Binding this site on a DUF6894 domain-containing protein from Rhizobiaceae meant dealing with a crowd of carboxylates. Glutamates lined a helix, more acidic residues sat on the neighbouring strands and loops, and only a few hydrophobic side chains broke up the polar surface.

The target sequence: MARYYFNLHDGEDIPDTIGSEHDDIASVREEAVESIAERLRGRLLEKQDVSAWLMNVTNDAGLTVLVVSFSASVQIIPDTPSRSH

The starting binder, a 126-residue nanobody: QVQLVESGGALVQPGGSLRLSCAASGFTSRLNNMRWYRQAPGKEREWVAAINLRSGGKTYEDSVKGRFTISRDDARNTVYLQMNSLKPEDTAVYYCAAADKPGFFRELTPEDYDHWGQGTQVTVSS

Every structure and outcome here was computed, and none was checked by experiment. A script made each candidate by substituting residues in the baseline, the best design so far. Numbering runs sequentially along each chain, without an antibody scheme.

## Candidate 1: N52D/P102L

The thing to know about N52D/P102L is that it greatly weakened the predicted interaction. In the baseline, Asn52 in the binder's CDR2 loop hydrogen-bonded to target Glu31 and Glu34, while Pro102 in CDR3 rested against that same Glu34. The variant could not be placed reliably. Charge repulsion was a plausible cause, though the leucine may also have contributed.

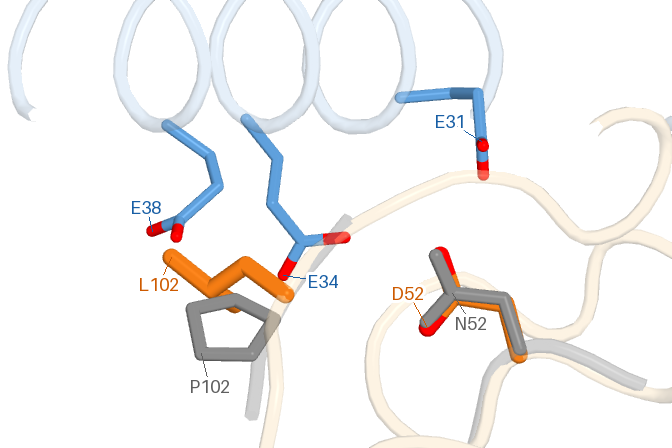
N52D/P102L overlaid on the earlier pose, with old side chains gray, new ones orange, and target Glu31, Glu34 and Glu38 blue. Here and below, any dashes link polar atoms that lie close in one sampled model; the text counts only contacts that most of the models share.

## Candidate 2: K58P

The K58P variant showed far poorer predicted binding. Lys58 in CDR2 had touched target Met1 and shared a backbone-to-backbone hydrogen bond with target Glu21. Proline lacks an amide hydrogen and restricts the backbone, so it probably disrupted that pairing, although no dependable structure emerged to confirm this.

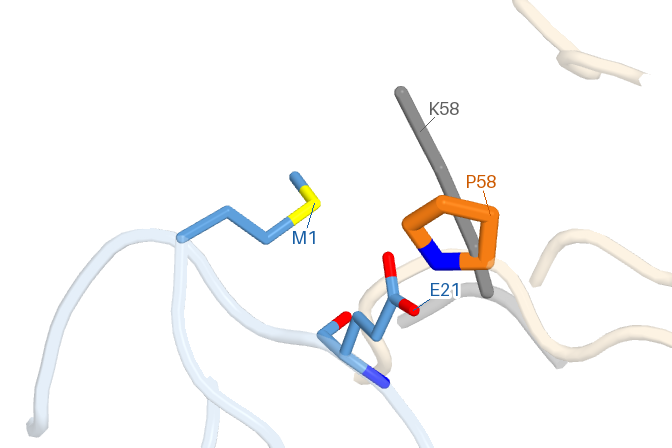
K58P overlaid on the earlier pose, beside target Met1 and Glu21.

## Candidate 3: N52Y

Model output for N52Y: impaired binding to the target. The binder's placement became uncertain. A large ring may not have fitted where the compact asparagine had bonded to two target glutamates.

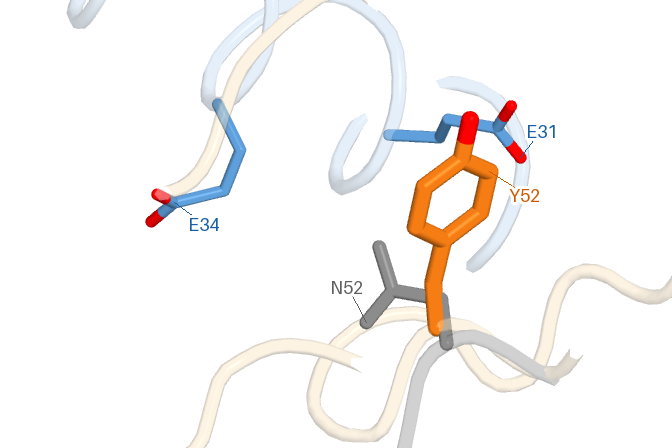
N52Y beside target Glu31 and Glu34.

## Candidate 4: N52D

N52D alone sharply weakened predicted binding and left no trustworthy pose. Aspartate is about the size of asparagine, but replaces a hydrogen-bond donor with a negative charge, a likely mismatch for target Glu31 and Glu34. This substitution could have accounted for the first candidate's result by itself.

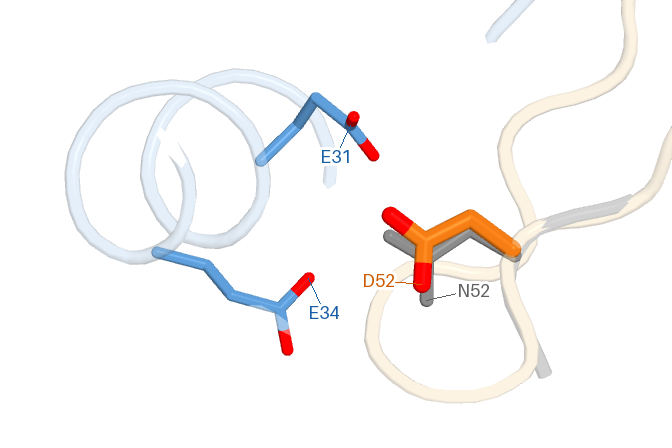
N52D on the earlier pose, near target Glu31 and Glu34.

## Candidate 5: P102Y

Following P102Y, the modelled complex was about equally stable. Tyrosine kept proline's contact with target Glu34, and the binder backbone at 102 and 103 gained hydrogen bonds to target Glu38. Losses elsewhere, including binder Asn52's bond to target Glu34, may have offset these gains. Proline stayed.

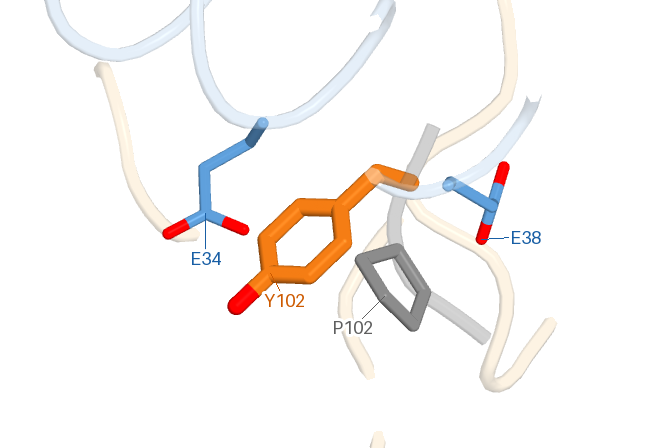
P102Y with target Glu34 and Glu38.

## Candidate 6: R54K/G57H

With R54K/G57H swapped in, the nanobody ended up a weaker predicted binder. In CDR2, Arg54 had formed a salt bridge with target Glu34, and Gly57 had grazed target Glu21 and His22. Lysine preserved the charge while histidine added bulk, suggesting crowding, but the pose was unreliable and the two effects could not be separated.

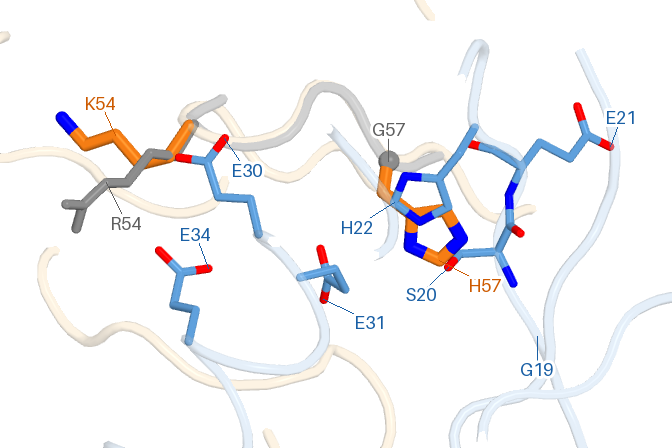
R54K/G57H on the earlier pose, near target Glu21, His22 and Glu34.

## Candidate 7: R54N

The point about R54N is that it left the predicted interaction roughly as it was. Asparagine replaced the salt bridge to target Glu34 with a hydrogen bond and close packing, so a positive charge here appeared dispensable. The baseline kept arginine.

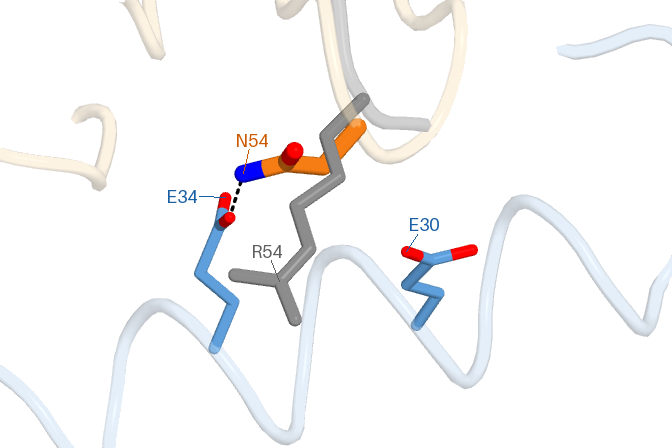
R54N beside target Glu30 and Glu34.

## Candidate 8: N52F/E107N

The N52F/E107N variant showed poorer computed binding, with no clear placement. Phenylalanine could not supply binder Asn52's side-chain hydrogen bonds, whereas Glu107 in CDR3 had no consistent contact to lose. That made position 52 the likelier cause.

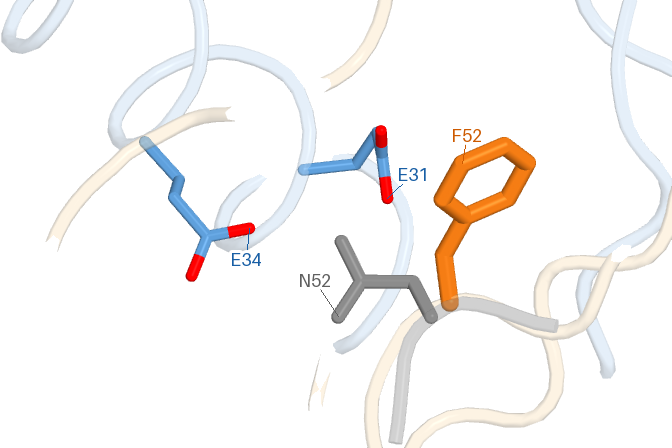
N52F on the earlier pose, facing target Glu31 and Glu34.

## Candidate 9: F104H

For F104H, the model reported improved binding. Phe104 in CDR3 had leaned on target Glu31. Histidine kept that contact, added a hydrogen bond to it and reached target Phe6, although binder Phe105 left target Ser20. A ring that also donates hydrogen bonds seemed to suit this partly acidic, partly aromatic patch. F104H entered the baseline.

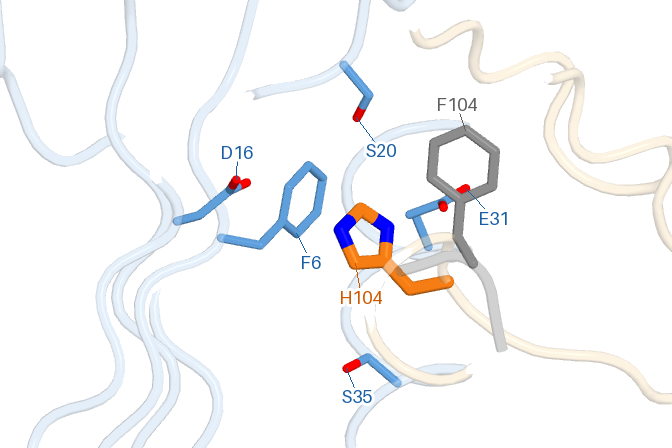
F104H among target Phe6, Asp16, Ser20, Glu31 and Ser35.

## Candidate 10: K58R/P110E

K58R/P110E strengthened predicted binding. Binder Arg58 preserved lysine's contacts with target Met1 and Glu21 and added a salt bridge to target Asp23, perhaps through its longer reach. Position 110 in CDR3 made no lasting contact before or after, so arginine offered the more obvious explanation, though it was not tested alone. Both substitutions were carried forward.

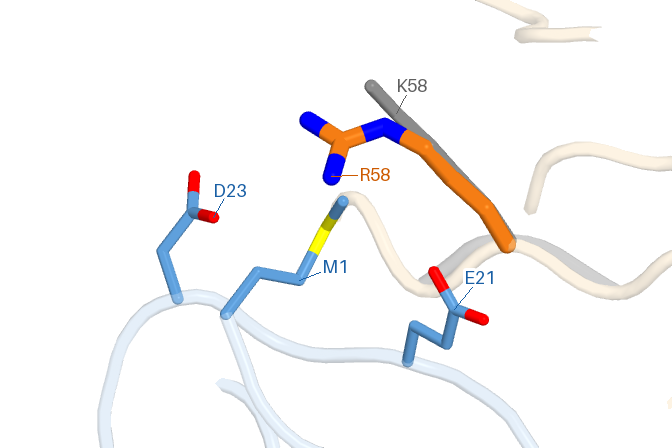
K58R with target Met1, Glu21 and Asp23.

## Candidate 11: K101N/H104F

After K101N/H104F, the complex was predicted to be less stable. In this baseline, binder His104 hydrogen-bonded to target Asp16 and Glu31; phenylalanine lost both bonds and lay against target Ser35. Shortening Lys101 in CDR3 also removed its contact with target Glu38, so either change could have mattered.

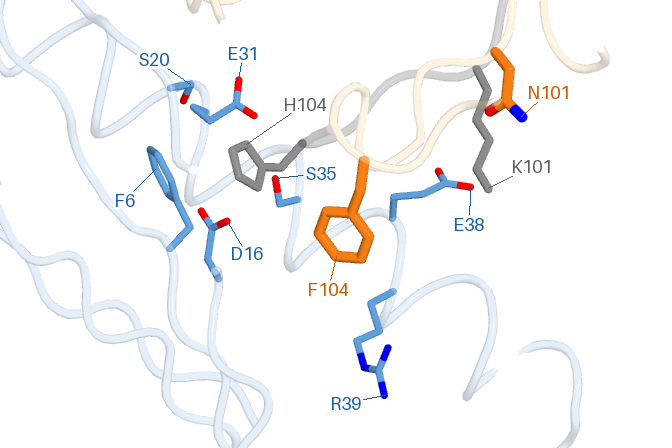
K101N/H104F near target Asp16, Glu31, Ser35 and Glu38.

## Candidate 12: R30S/H104F

Swapping in R30S/H104F gave a weaker binder in the model. Position 30 in CDR1 had no regular target contact with either side chain. Binder Phe104 settled against target Ser35 and Met55 without histidine's hydrogen bonds, again suggesting that packing alone was a poor replacement.

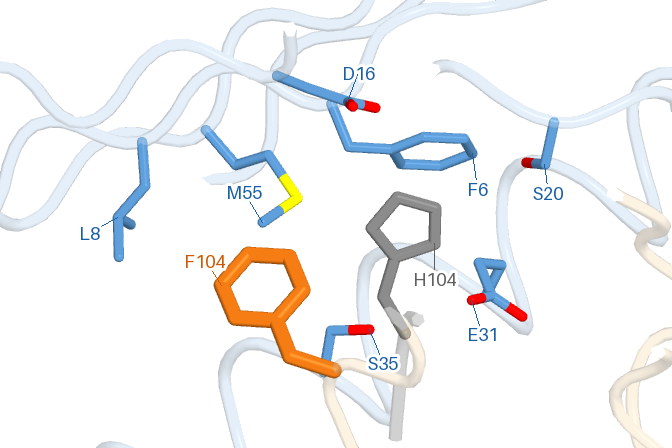
H104F near target Asp16, Glu31, Ser35 and Met55.

## Candidate 13: G57T

What to know about G57T is that it severely weakened the computed interaction. Binder Gly57 had lightly brushed target Ser20, Glu21, His22 and Glu31, and threonine yielded no convincing pose. There may have been no room for a side chain, or the loop may have needed glycine's backbone freedom.

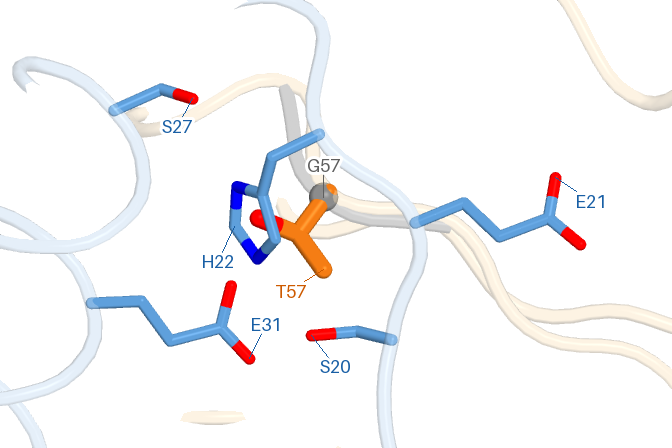
G57T on the earlier pose, near target Ser20, Glu21, His22 and Glu31.

## Candidate 14: R58K/G103Y

The R58K/G103Y variant showed much poorer modelled binding. Lysine lost the salt bridge to target Asp23. In CDR3, Gly103 had only skimmed the target helix, whereas tyrosine pressed against its Glu38. Binder His104 also lost target Phe6 and Asp16, so the added ring may have displaced its neighbour.

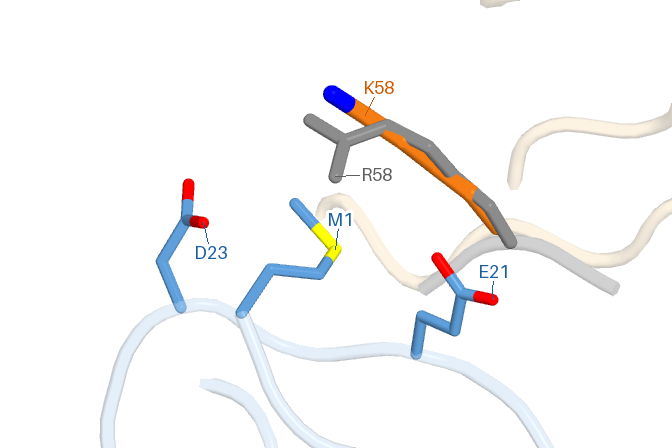
R58K with target Met1, Glu21 and Asp23.

## Candidate 15: G57R/F105Q

Model output for G57R/F105Q: heavily impaired binding, with no reliable placement. Despite the acidic surroundings, arginine at binder position 57 plausibly met the same constraints as threonine. Glutamine also removed the CDR3 ring that had touched target Ser20, leaving the blame uncertain.

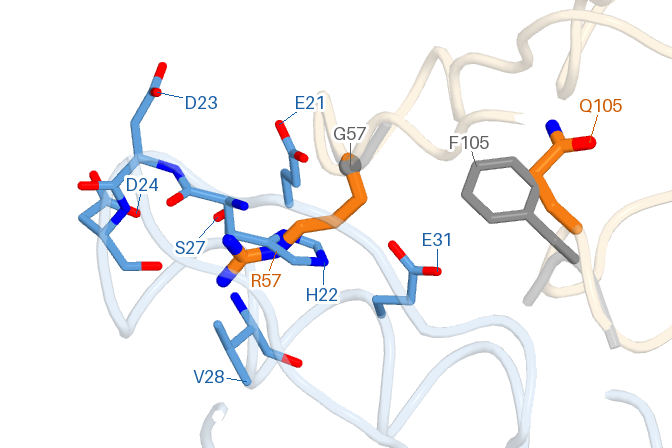
G57R/F105Q on the earlier pose, near target Glu21, His22, Asp23 and Glu31.

## Candidate 16: R58K/H104F

R58K/H104F weakened predicted binding. These reversions removed the salt bridge to target Asp23 and the hydrogen bonds to target Asp16 and Glu31. New CDR3 contacts, including packing against target Ile18 and Phe6, apparently did not compensate.

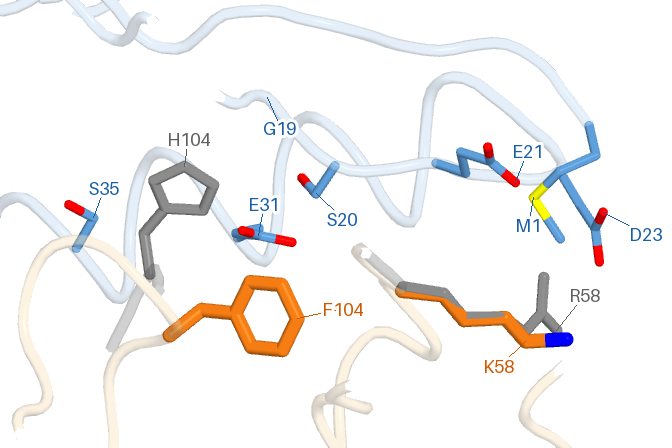
R58K/H104F with target Ser20, Glu21, Asp23 and Glu31.

## Candidate 17: R54N/R58D

Following R54N/R58D, the computed complex was far less stable and its geometry uncertain. Binder Arg54 had only marginal contact in this baseline, and R54N had been neutral earlier. Suspicion therefore fell on binder Asp58, which put a negative charge where arginine had paired with target Asp23.

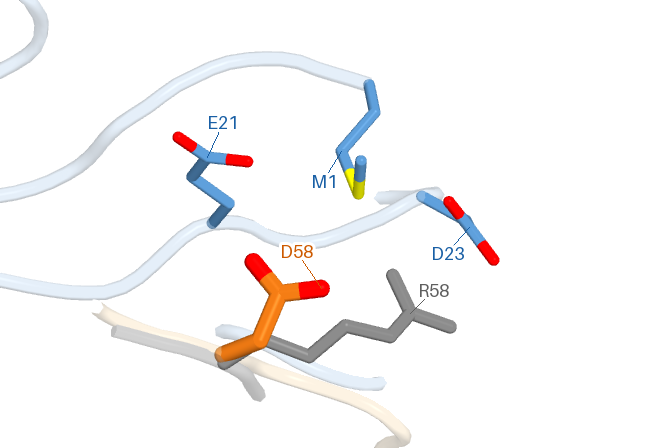
R58D on the earlier pose, beside target Met1, Glu21 and Asp23.

## Candidate 18: N52H/P102M

With N52H/P102M swapped in, the nanobody became a much weaker predicted binder. Histidine touched target Glu34 without asparagine's hydrogen bond, and methionine scarcely reached target Glu34 and Glu38, where proline had nestled. Binder His104 also lost target Phe6 and Asp16, suggesting that the disturbance spread along CDR3.

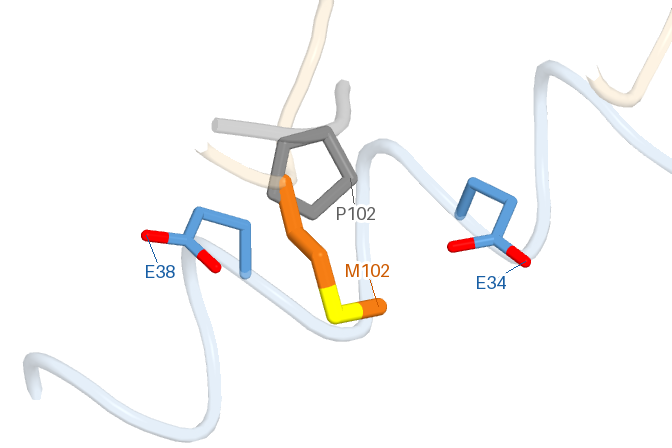
P102M beside target Glu34 and Glu38.

## Candidate 19: E107Y/D114N

The thing to know about E107Y/D114N is that it greatly strengthened the predicted interaction. Binder Glu107 had by now formed a salt bridge with target Arg39. Tyrosine traded this for hydrogen bonds to the target backbone at Phe6, Leu8 and Ile14, plus packing against target Leu8 and Met55. A ring tipped with a hydroxyl seemed well suited to hydrophobic side chains bordered by available backbone groups.

Binder position 114 made no persistent contact either way. However, both substitutions removed a negative charge from a binder facing an acidic site, so tyrosine could not take sole credit. Both were kept.

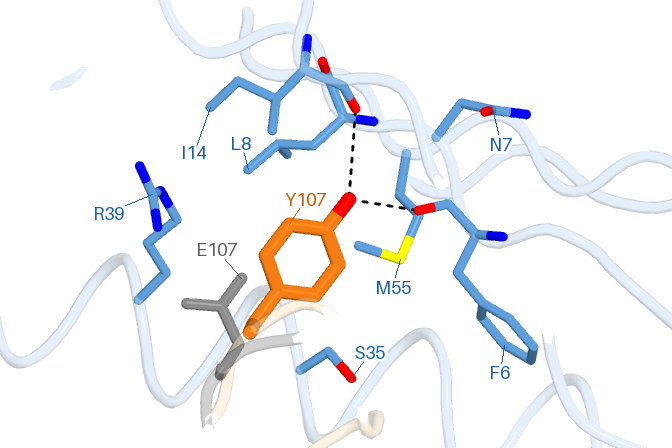
E107Y among target Phe6, Leu8, Ile14, Arg39 and Met55.

## The final design

The best design overall: QVQLVESGGALVQPGGSLRLSCAASGFTSRLNNMRWYRQAPGKEREWVAAINLRSGGRTYEDSVKGRFTISRDDARNTVYLQMNSLKPEDTAVYYCAAADKPGHFRYLTEEDYNHWGQGTQVTVSS

It carried K58R/F104H/E107Y/P110E/D114N and was predicted to bind far better than the starting nanobody, with a confidently modelled interface.

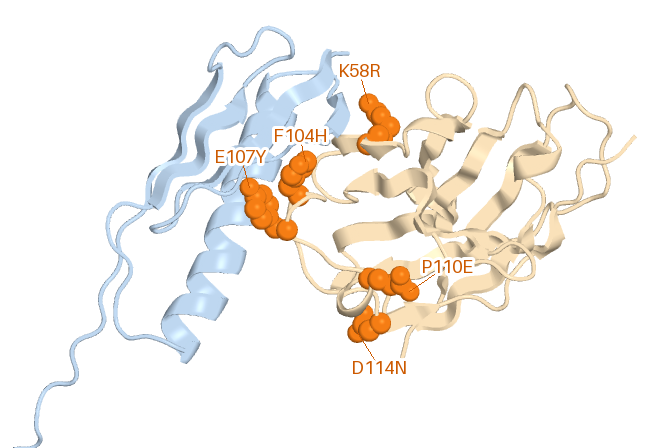
The whole final complex, with the target pale blue, the binder pale orange and side chains that differ from the start as orange spheres.

## What this target wants

In the binder's CDR2, the predictions favored a compact, neutral hydrogen-bond donor, Asn52, facing target Glu31 and Glu34. They also favored glycine at 57 and arginine at 58, whose backbone paired with target Glu21 while its side chain reached target Asp23. Binder Ser55 and Thr59 supplied further hydrogen bonds but were never varied.

In CDR3, the favored designs used rings that could both pack and hydrogen-bond: His104 by target Phe6, Asp16 and Glu31, and Tyr107 by target Leu8 and Met55. Asparagine at binder position 54 and tyrosine at 102 were each tolerated in the starting design, without benefit.

The predictions argued against acidic residues at binder positions 52 and 58, rings at 52, proline at 58, added bulk at 57 and possibly 103, and a purely hydrophobic ring at 104. Several of these warnings rested on paired substitutions, and the firmest were those against N52D, G57T and K58P.